Client: What is the target, and where does the binder sit?

Consultant: It is a bacterial anaerobic ribonucleoside-triphosphate reductase-activating protein. The binder, a nanobody, covers a site made largely of loops, with some strand and helix residues. All structures and binding effects here are computed, and none has been checked by experiment.

Client: The target sequence is: MHYIGLSTCDTANGPGVRVSLFCSGCTLHCKGCFNPESWDFEAGKPFTDETLATLVKELEEPYVEGLSLLGGDPLEPRNESEVLRIVKTVREKFGSSKSIWLWTGRKHEKVADSPVLEYVDVLVDGPFIEHLKVKEKGVWYGSSNQRVIRLADVRKDAPCGE

The starting nanobody is: EVQLVESGGGLVQPGGSLRLSCAASGFTSDFKVAAWFRQAPGKEREGVSGILLAIGWTYYADSVKGRFTISSDNAKNTVYLQMNSLRPEDTAVYYCARSYWSGHGSLGEGAMDYWGKGTLVTVSS

Predicted structure:
Amino acid sequence: MHYIGLSTCDTANGPGVRVSLFCSGCTLHCKGCFNPESWDFEAGKPFTDETLATLVKELEEPYVEGLSLLGGDPLEPRNESEVLRIVKTVREKFGSSKSIWLWTGRKHEKVADSPVLEYVDVLVDGPFIEHLKVKEKGVWYGSSNQRVIRLADVRKDAPCGE
Amino acid sequence: EVQLVESGGGLVQPGGSLRLSCAASGFTSDFKVAAWFRQAPGKEREGVSGILLAIGWTYYADSVKGRFTISSDNAKNTVYLQMNSLRPEDTAVYYCARSYWSGHGSLGEGAMDYWGKGTLVTVSS
Repeated sequence: MHYIGLSTCDTANGPGVRVSLFCSGCTLHCKGCFNPESWDFEAGKPFTDETLATLVKELEEPYVEGLSLLGGDPLEPRNESEVLRIVKTVREKFGSSKSIWLWTGRKHEKVADSPVLEYVDVLVDGPFIEHLKVKEKGVWYGSSNQRVIRLADVRKDAPCGE
Repeated sequence: EVQLVESGGGLVQPGGSLRLSCAASGFTSDFKVAAWFRQAPGKEREGVSGILLAIGWTYYADSVKGRFTISSDNAKNTVYLQMNSLRPEDTAVYYCARSYWSGHGSLGEGAMDYWGKGTLVTVSS
């Protein structure tokens, strides 16, 4: 997996101060995007064990509320195994003390069986649709078709995970 | 109230350089994207360059790659466009824009929340 950036003090992508990982690669080719380089899975830098160690170390800071996963699409099949390793590592080390937020251009119904979502607290789902751009400020999505889903609420309504 | 103020436009000869600045003020939430657009006389406004402010990742239209460089100074809430090797076809009103959306499609004109008034760049011998 590659990533185009890692912010260790992000105040724009989720609540509080966050560590934000911007994954490379997306197959969703949205209209109005004039930079196809963000669609390239080889863009930016390779995500390594050293990258993961840095991410975990920065999450240890008491002022950091959690991890945000965004960029291209973290749930692309080519990204999913490394993203799973990341969220498992973070959940194992921090329990519920650090929240995990994830943005995907896919609908939740299309990715509901992803093992990544077992470790995610909040999913922001759906493609950006330009003519549905919201005027509201302080929301975590760009267009009115997108949703902010608290996955703990969804899991409470589902059959027990055995 | 959010204000975006461009500066640095003017008259320059072909092959010359200009640096545009865009200062943002009056915002209550951090922007995720800053971008430059341009509109030549008789043409539709088109995207030039953009930046993801959290990580500094940059985007360029094919027509300006290698000649233009976008950058940001987060402490001053200012974004710059360094324009080198200017051509007569670069003549346009240049607008800065900001968005609260950083996902796919975030660099499209319709994704922008705020716009500056524009600064004129004329490339002429």

Numbering runs sequentially along each chain, without an antibody scheme. What about proline in place of His104 and histidine in place of Leu107, in the binder's CDR3 loop?

Consultant: His104 touches target Cys26, Cys30 and Gly72, hydrogen-bonding to the Gly72 backbone; Leu107 meets target Phe34. Predicted affinity rises, and this variant becomes the baseline for further substitutions. Pro104 keeps Cys26 and Gly72, while His107 contacts target Cys33, Phe34, Asn35 and Trp39 and hydrogen-bonds to the Asn35 backbone. That wider contact may help, though neither substitution is isolated.

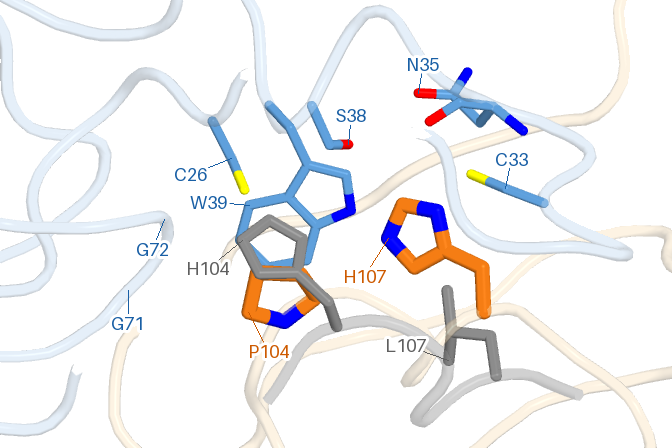
Proline in place of His104 and histidine in place of Leu107, with old side chains gray, new ones orange and target residues, including Cys26 and Asn35, blue. In every panel, a dashed line is a polar contact in that particular model; only those that persist from model to model count as bonds in the text.

Client: And tyrosine in place of Ala54 in CDR2, with arginine in place of Gly110 in CDR3?

Consultant: Ala54 rests against target Phe22, and the Gly110 backbone hydrogen-bonds to target Glu130. This variant is predicted to bind far more weakly. Tyr54 leaves Phe22 for target Asp10, Thr11 and Ala12, and Arg110 touches Glu130 without the hydrogen bond. Either side chain may be too bulky.

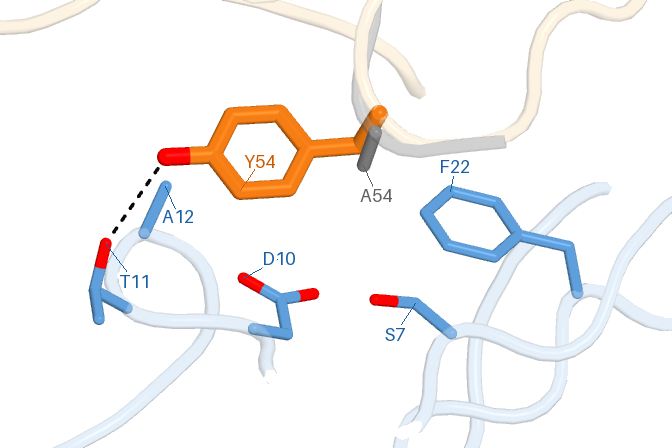
Tyrosine in place of Ala54, with target Asp10, Thr11, Ala12 and Phe22.

Client: What of tyrosine in place of Trp101 and histidine in place of Pro104, both in CDR3?

Consultant: Trp101 lies against target Trp103, Phe128, Tyr141 and Gly142; Pro104 meets target Cys26 and Gly72. Predicted affinity falls sharply. Tyr101 hydrogen-bonds to target Gln146 but loses Trp103, while His104 leaves Cys26 and reaches target Asp73, Thr104 and Gly105. Tyrosine's smaller ring may underfill the aromatic patch, though losing proline could also matter.

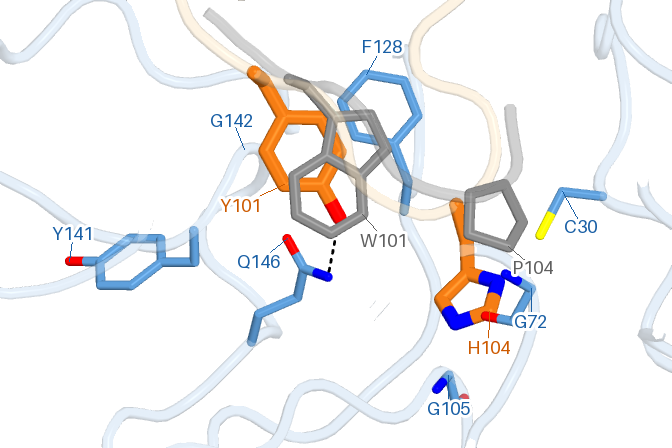
Tyrosine in place of Trp101 and histidine in place of Pro104, with target Gly72, Phe128 and Tyr141.

Client: How does asparagine in place of Asp113 in CDR3 fare?

Consultant: Asp113 forms a salt bridge with target Lys133 and a backbone hydrogen bond with target Lys135. The substitution is predicted to be advantageous and joins the baseline. Asn113 hydrogen-bonds to the target's Val134 backbone, and binder Phe27 and Asp30 gain contacts. An amide can donate a hydrogen bond, which may suit this loop better than a carboxylate does.

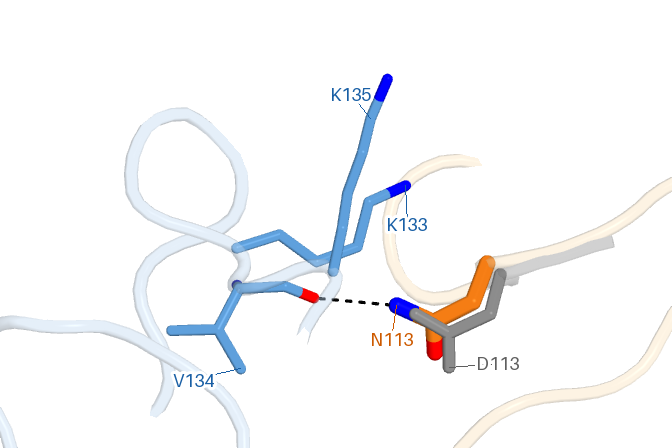
Asparagine in place of Asp113, with target Lys133, Val134 and Lys135.

Client: And glutamate in place of Ser102 in CDR3?

Consultant: Ser102 only grazes target Asn13, Phe22, Trp39 and Leu70. Glutamate is predicted to destabilize the complex greatly. It contacts Phe22, while binder Asp30 and Trp57 lose hydrogen bonds. Burying a longer, charged side chain in largely hydrophobic surroundings is probably costly.

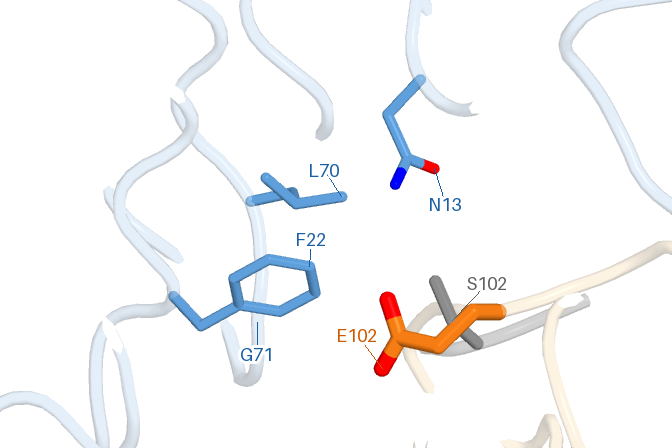
Glutamate in place of Ser102, with target Asn13, Phe22 and Leu70.

Client: Suppose CDR3 has valine in place of Ala111 and tyrosine in place of Asn113?

Consultant: Ala111 touches target Phe128, and Asn113 bonds to the target's Val134 backbone. Predicted affinity falls. Val111 keeps Phe128; Tyr113 spreads over target Phe128 and Lys133 through Lys135, moving its hydrogen bond to the target's Gly142 backbone. The contacts alone do not explain the decline.

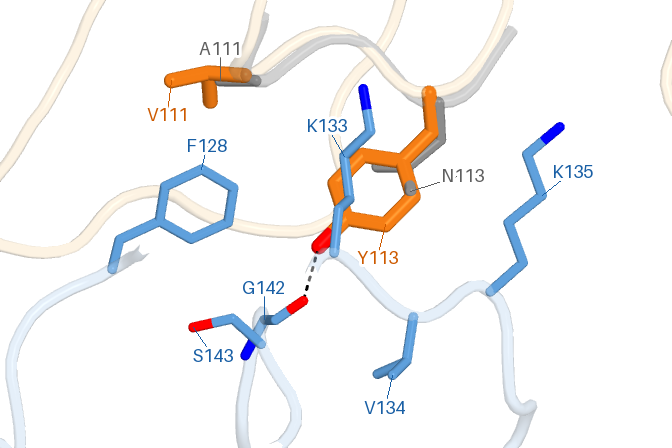
Valine in place of Ala111 and tyrosine in place of Asn113, with target Phe128, Val134 and Gly142.

Client: What about glutamate in place of Thr28 in CDR1?

Consultant: Thr28 has no lasting contact with the target. Predicted affinity is about the same, so the baseline stands. Glu28 forms a salt bridge with target Lys137, but binder Phe27 loses that lysine and binder Asp30 loses a hydrogen bond, perhaps cancelling the gain.

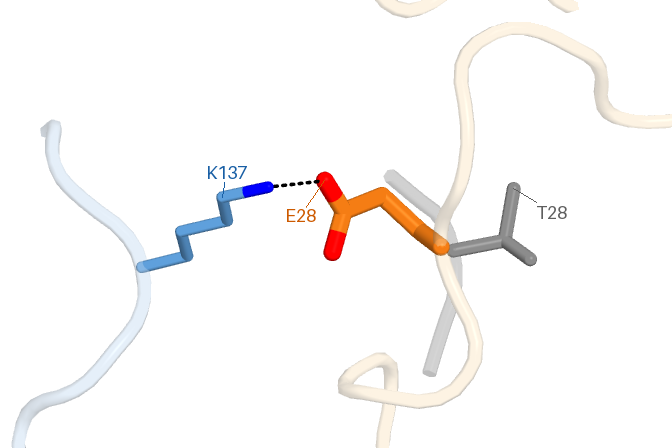
Glutamate in place of Thr28, with target Lys137.

Client: And valine in place of Ala54, with tryptophan in place of Asn113?

Consultant: Ala54 meets target Phe22, and Asn113 holds the target's Val134 backbone. The variant is predicted to bind more tightly, and both substitutions enter the baseline. Val54 keeps Phe22 and adds target Asp10. Trp113 preserves the Val134 hydrogen bond while covering target Phe128, Lys133 and Gly142. The pair seems to add packing without giving up either position's existing contact.

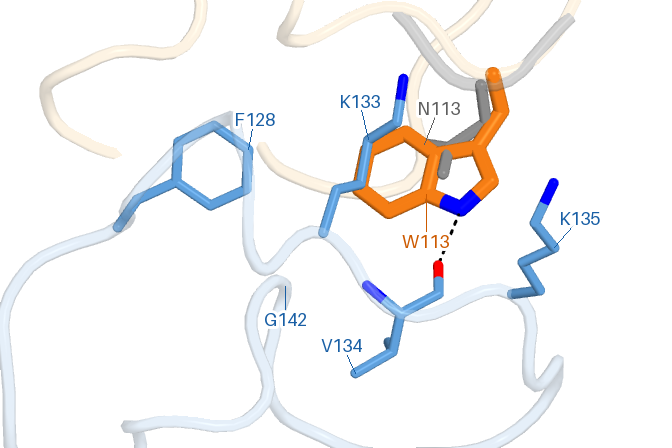
Tryptophan in place of Asn113, with target Phe128, Lys133, Val134 and Gly142.

Client: How about methionine in place of Lys32 in CDR1, with tyrosine in place of His107?

Consultant: Lys32 hydrogen-bonds to the target's Ala12 backbone; His107 lies along target Cys33 to Asn35, bonding to the Asn35 backbone. The pair is predicted to be severely damaging. Met32 still touches Ala12, and Tyr107 touches target Phe34 and Asn35, but both hydrogen bonds vanish, as does one from binder Tyr60 to Asn35. Those polar losses may be responsible.

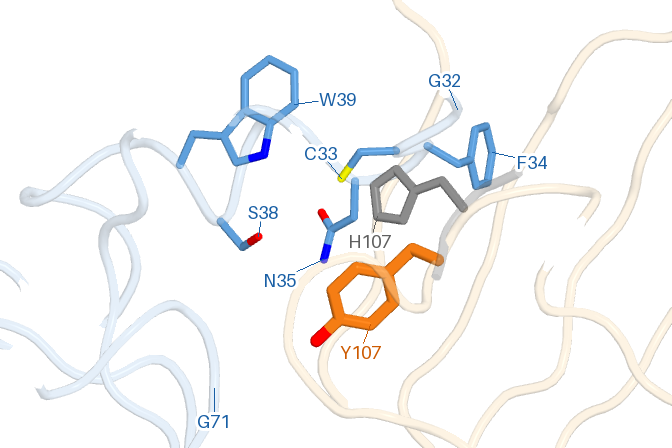
Tyrosine in place of His107, with target Cys33, Phe34 and Asn35.

Client: What happens with alanine in place of Val54 and threonine in place of Ser102?

Consultant: Val54 contacts target Asp10 and Phe22, while Ser102 brushes target Phe22 and its neighbors. This variant is predicted to bind more weakly. Ala54 loses Asp10 but gains a backbone hydrogen bond to target Ser7, and Thr102 makes only glancing contact. Reduced packing at 54 or branching at 102 could account for it.

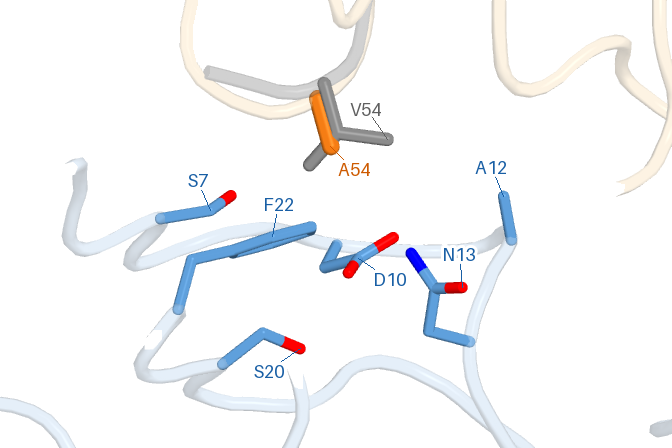
Alanine in place of Val54, with target Ser7, Asp10 and Phe22.

Client: And aspartate in place of Trp113?

Consultant: Trp113 covers target Phe128, Lys133 and Gly142 and bonds to the target's Val134 backbone. Aspartate is predicted to destabilize the complex. It restores the Lys133 salt bridge and contact with target Lys135, but gives up Phe128, Gly142 and Val134. The indole's packing and hydrogen bond appear to outweigh the charge pair.

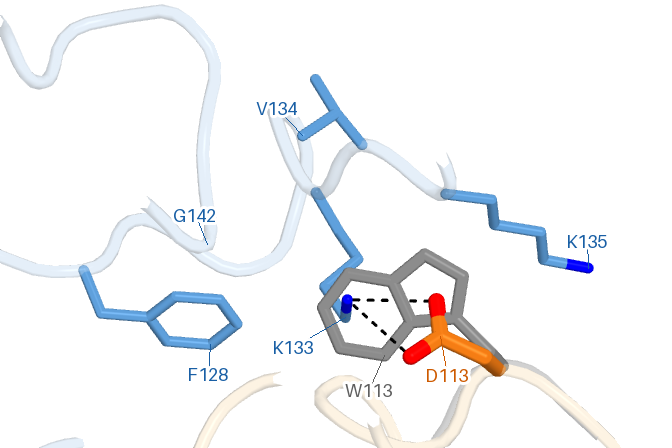
Aspartate in place of Trp113, with target Phe128, Lys133 and Lys135.

Client: What about arginine in place of Phe27 in CDR1 and glutamine in place of Glu109 in CDR3?

Consultant: Phe27 leans on target Lys137, and Glu109 scarcely reaches target Glu130. The pair is predicted to be tolerated, without gain, and is not kept. Neither new residue makes a persistent contact, suggesting that both positions are peripheral.

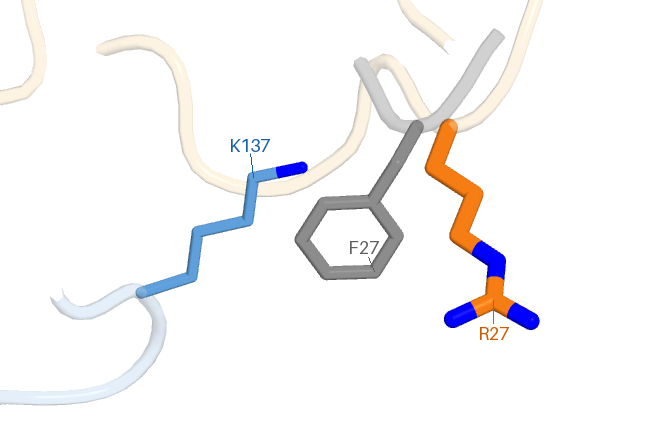
Arginine in place of Phe27, with target Lys137.

Client: And tyrosine in place of His107, with proline in place of Gly110?

Consultant: His107 contacts target Cys33, Phe34 and Asn35, and the Gly110 backbone now bonds to target Lys133. Predicted affinity falls steeply. Pro110 keeps that bond and touches target Glu130. Tyr107 loses Phe34 and the Asn35 hydrogen bond, and binder Tyr60 again loses its own bond to Asn35. The repetition casts suspicion on tyrosine, though proline may contribute.

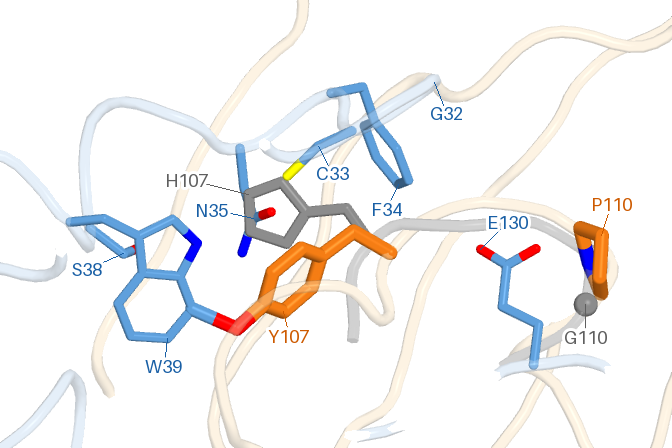
Tyrosine in place of His107 and proline in place of Gly110, with target Phe34, Asn35 and Glu130.

Client: How does tryptophan in place of Pro104 do?

Consultant: Pro104 sits against target Cys26, Trp39 and Gly72. The substitution is predicted to be damaging. Trp104 keeps Cys26 and Trp39 and reaches target Leu28, Gly105 and Pro127, but loses Gly72. Proline's compact shape or its restraint on the loop may matter more than reach.

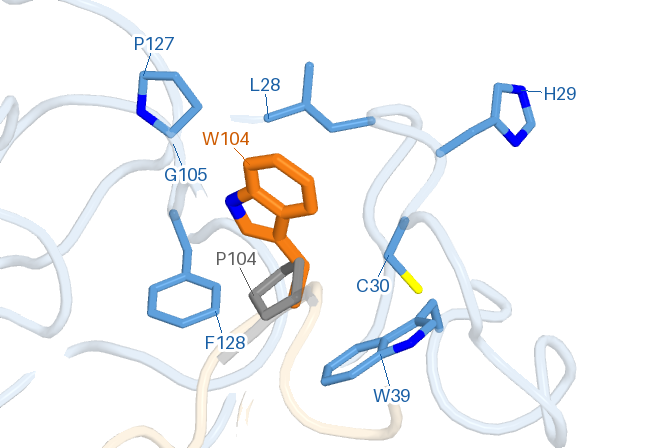
Tryptophan in place of Pro104, with target Leu28, Trp39 and Pro127.

Client: What of arginine in place of Lys32, with glutamine in place of the binder's Gly105 in CDR3?

Consultant: Lys32 touches and hydrogen-bonds to target Ala12; Gly105 skims target Cys30, Trp39, Phe128 and Glu130. The variant is predicted to bind much more weakly. Arg32 keeps the bond, and Gln105 bonds to the backbones of target His29 and Phe128, yet binder Pro104 and His107 lose packing. A side chain at 105 may displace the loop.

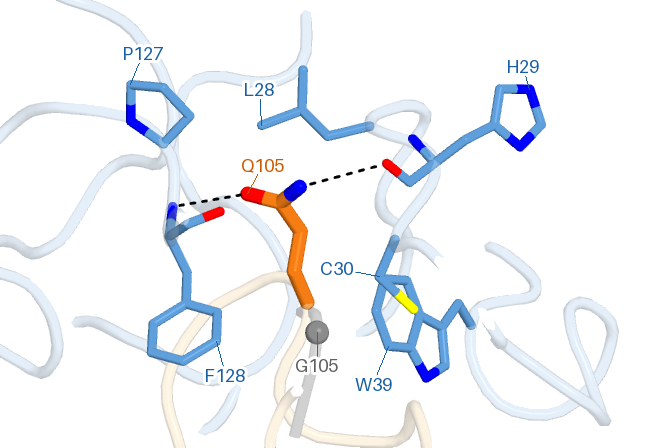
Glutamine in place of binder Gly105, with target His29, Cys30 and Phe128.

Client: And glutamine in place of Gly108 in CDR3?

Consultant: Gly108 lightly brushes target Lys31, Gly32 and Glu130. Predicted affinity is essentially unchanged, and the baseline stays. Gln108 also makes only faint contact, so there seems to be room here but little for it to grip.

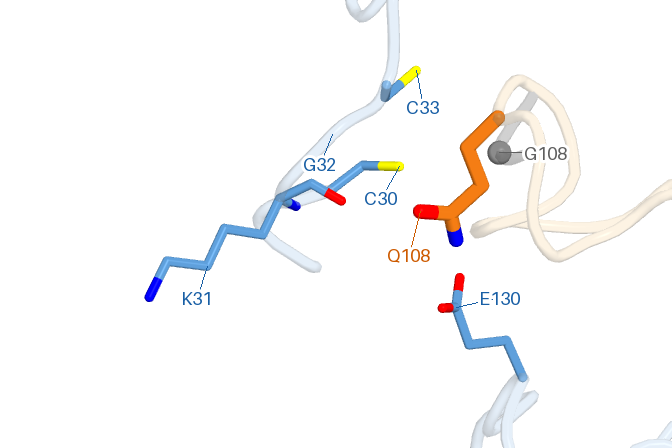
Glutamine in place of Gly108, with target Lys31, Gly32 and Glu130.

Client: Suppose there is threonine in place of His107 and tyrosine in place of Ala111?

Consultant: His107 spans target Cys33 to Asn35, and Ala111 meets target Phe128. Together the substitutions are predicted to destabilize the complex severely. Thr107 touches only target Phe34, and Tyr111 finds nothing beyond Phe128. Threonine may be too short to bond to Asn35, or tyrosine too large for its space.

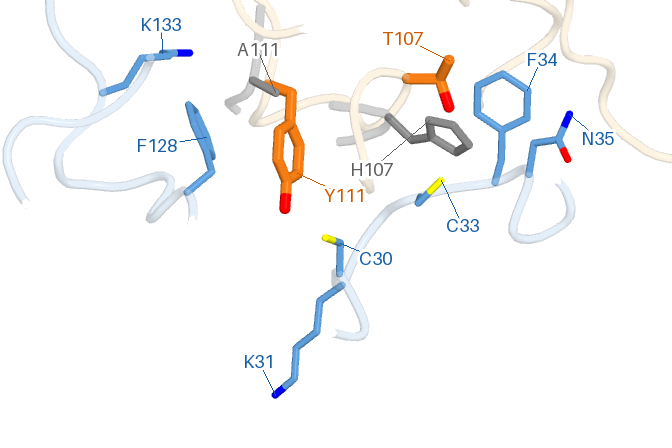
Threonine in place of His107 and tyrosine in place of Ala111, with target Phe34, Asn35 and Phe128.

Client: What about leucine in place of Lys32?

Consultant: Lys32 rests on target Ala12 and bonds to its backbone. Leucine is predicted to be tolerated, with no real change, and is not adopted. It merely grazes target Ala12, Asn13 and Lys137. The Ala12 bond therefore looks dispensable, which points toward Tyr107 as the likelier problem in the Met32 variant.

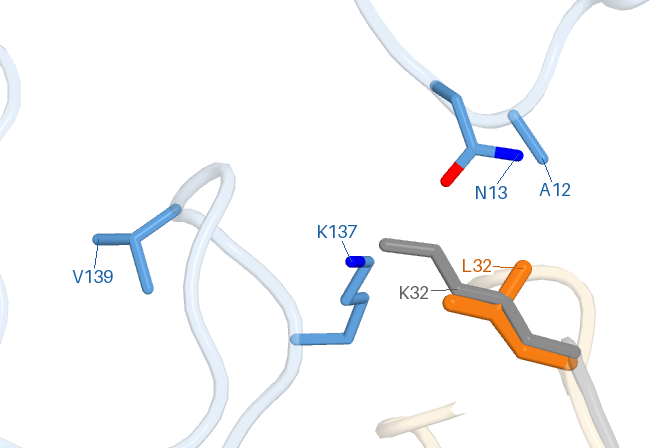
Leucine in place of Lys32, with target Ala12, Asn13 and Lys137.

Client: Which design is best overall?

Consultant: The baseline carrying Val54, Pro104, His107 and Trp113. It is predicted to bind far more tightly than the start, and its interface is modelled with confidence.

Its sequence is: EVQLVESGGGLVQPGGSLRLSCAASGFTSDFKVAAWFRQAPGKEREGVSGILLVIGWTYYADSVKGRFTISSDNAKNTVYLQMNSLRPEDTAVYYCARSYWSGPGSHGEGAMWYWGKGTLVTVSS

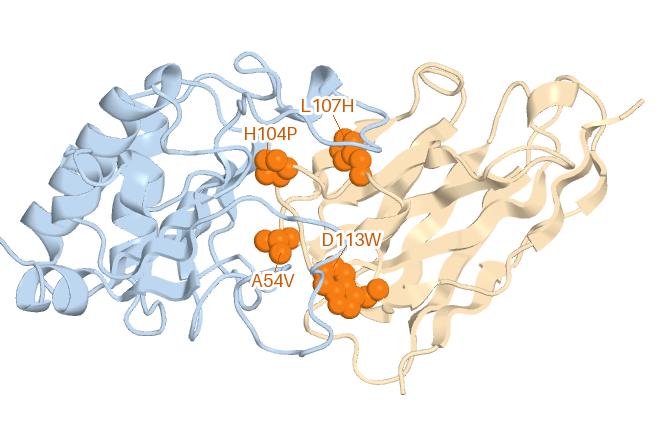
The final complex, with the target pale blue, the binder pale orange and side chains that differ from the start as orange spheres.

Client: So what does this target want from a binder?

Consultant: The predictions favor a CDR3 that combines packing with hydrogen bonds to the target's backbone. Binder Trp101 occupies the aromatic patch of target Trp103, Phe128 and Tyr141, and binder Trp113 shares Phe128 while bonding to target Val134. A compact proline suits binder position 104, and histidine at 107 both packs and bonds to target Asn35. The evidence for 101 and 107 comes only from paired substitutions.

In CDR2, hydrophobic Leu52, Val54 and Ile55 gather around target Phe22, while binder Trp57 meets target Ile4 and binder Tyr59 meets target Phe34. Framework Tyr60 and Lys65 add polar links to target Asn35 and Glu37. Of these positions, only 54 is varied.

The predictions argue against glutamate at binder position 102, tryptophan at 104 and aspartate at 113. Less directly, they favor keeping 105, 110 and 111 small and avoiding a large ring at 54. Positions 27, 28, 32, 108 and 109 appear more forgiving. New contacts are best sought where they leave the existing CDR3 packing and hydrogen bonds intact.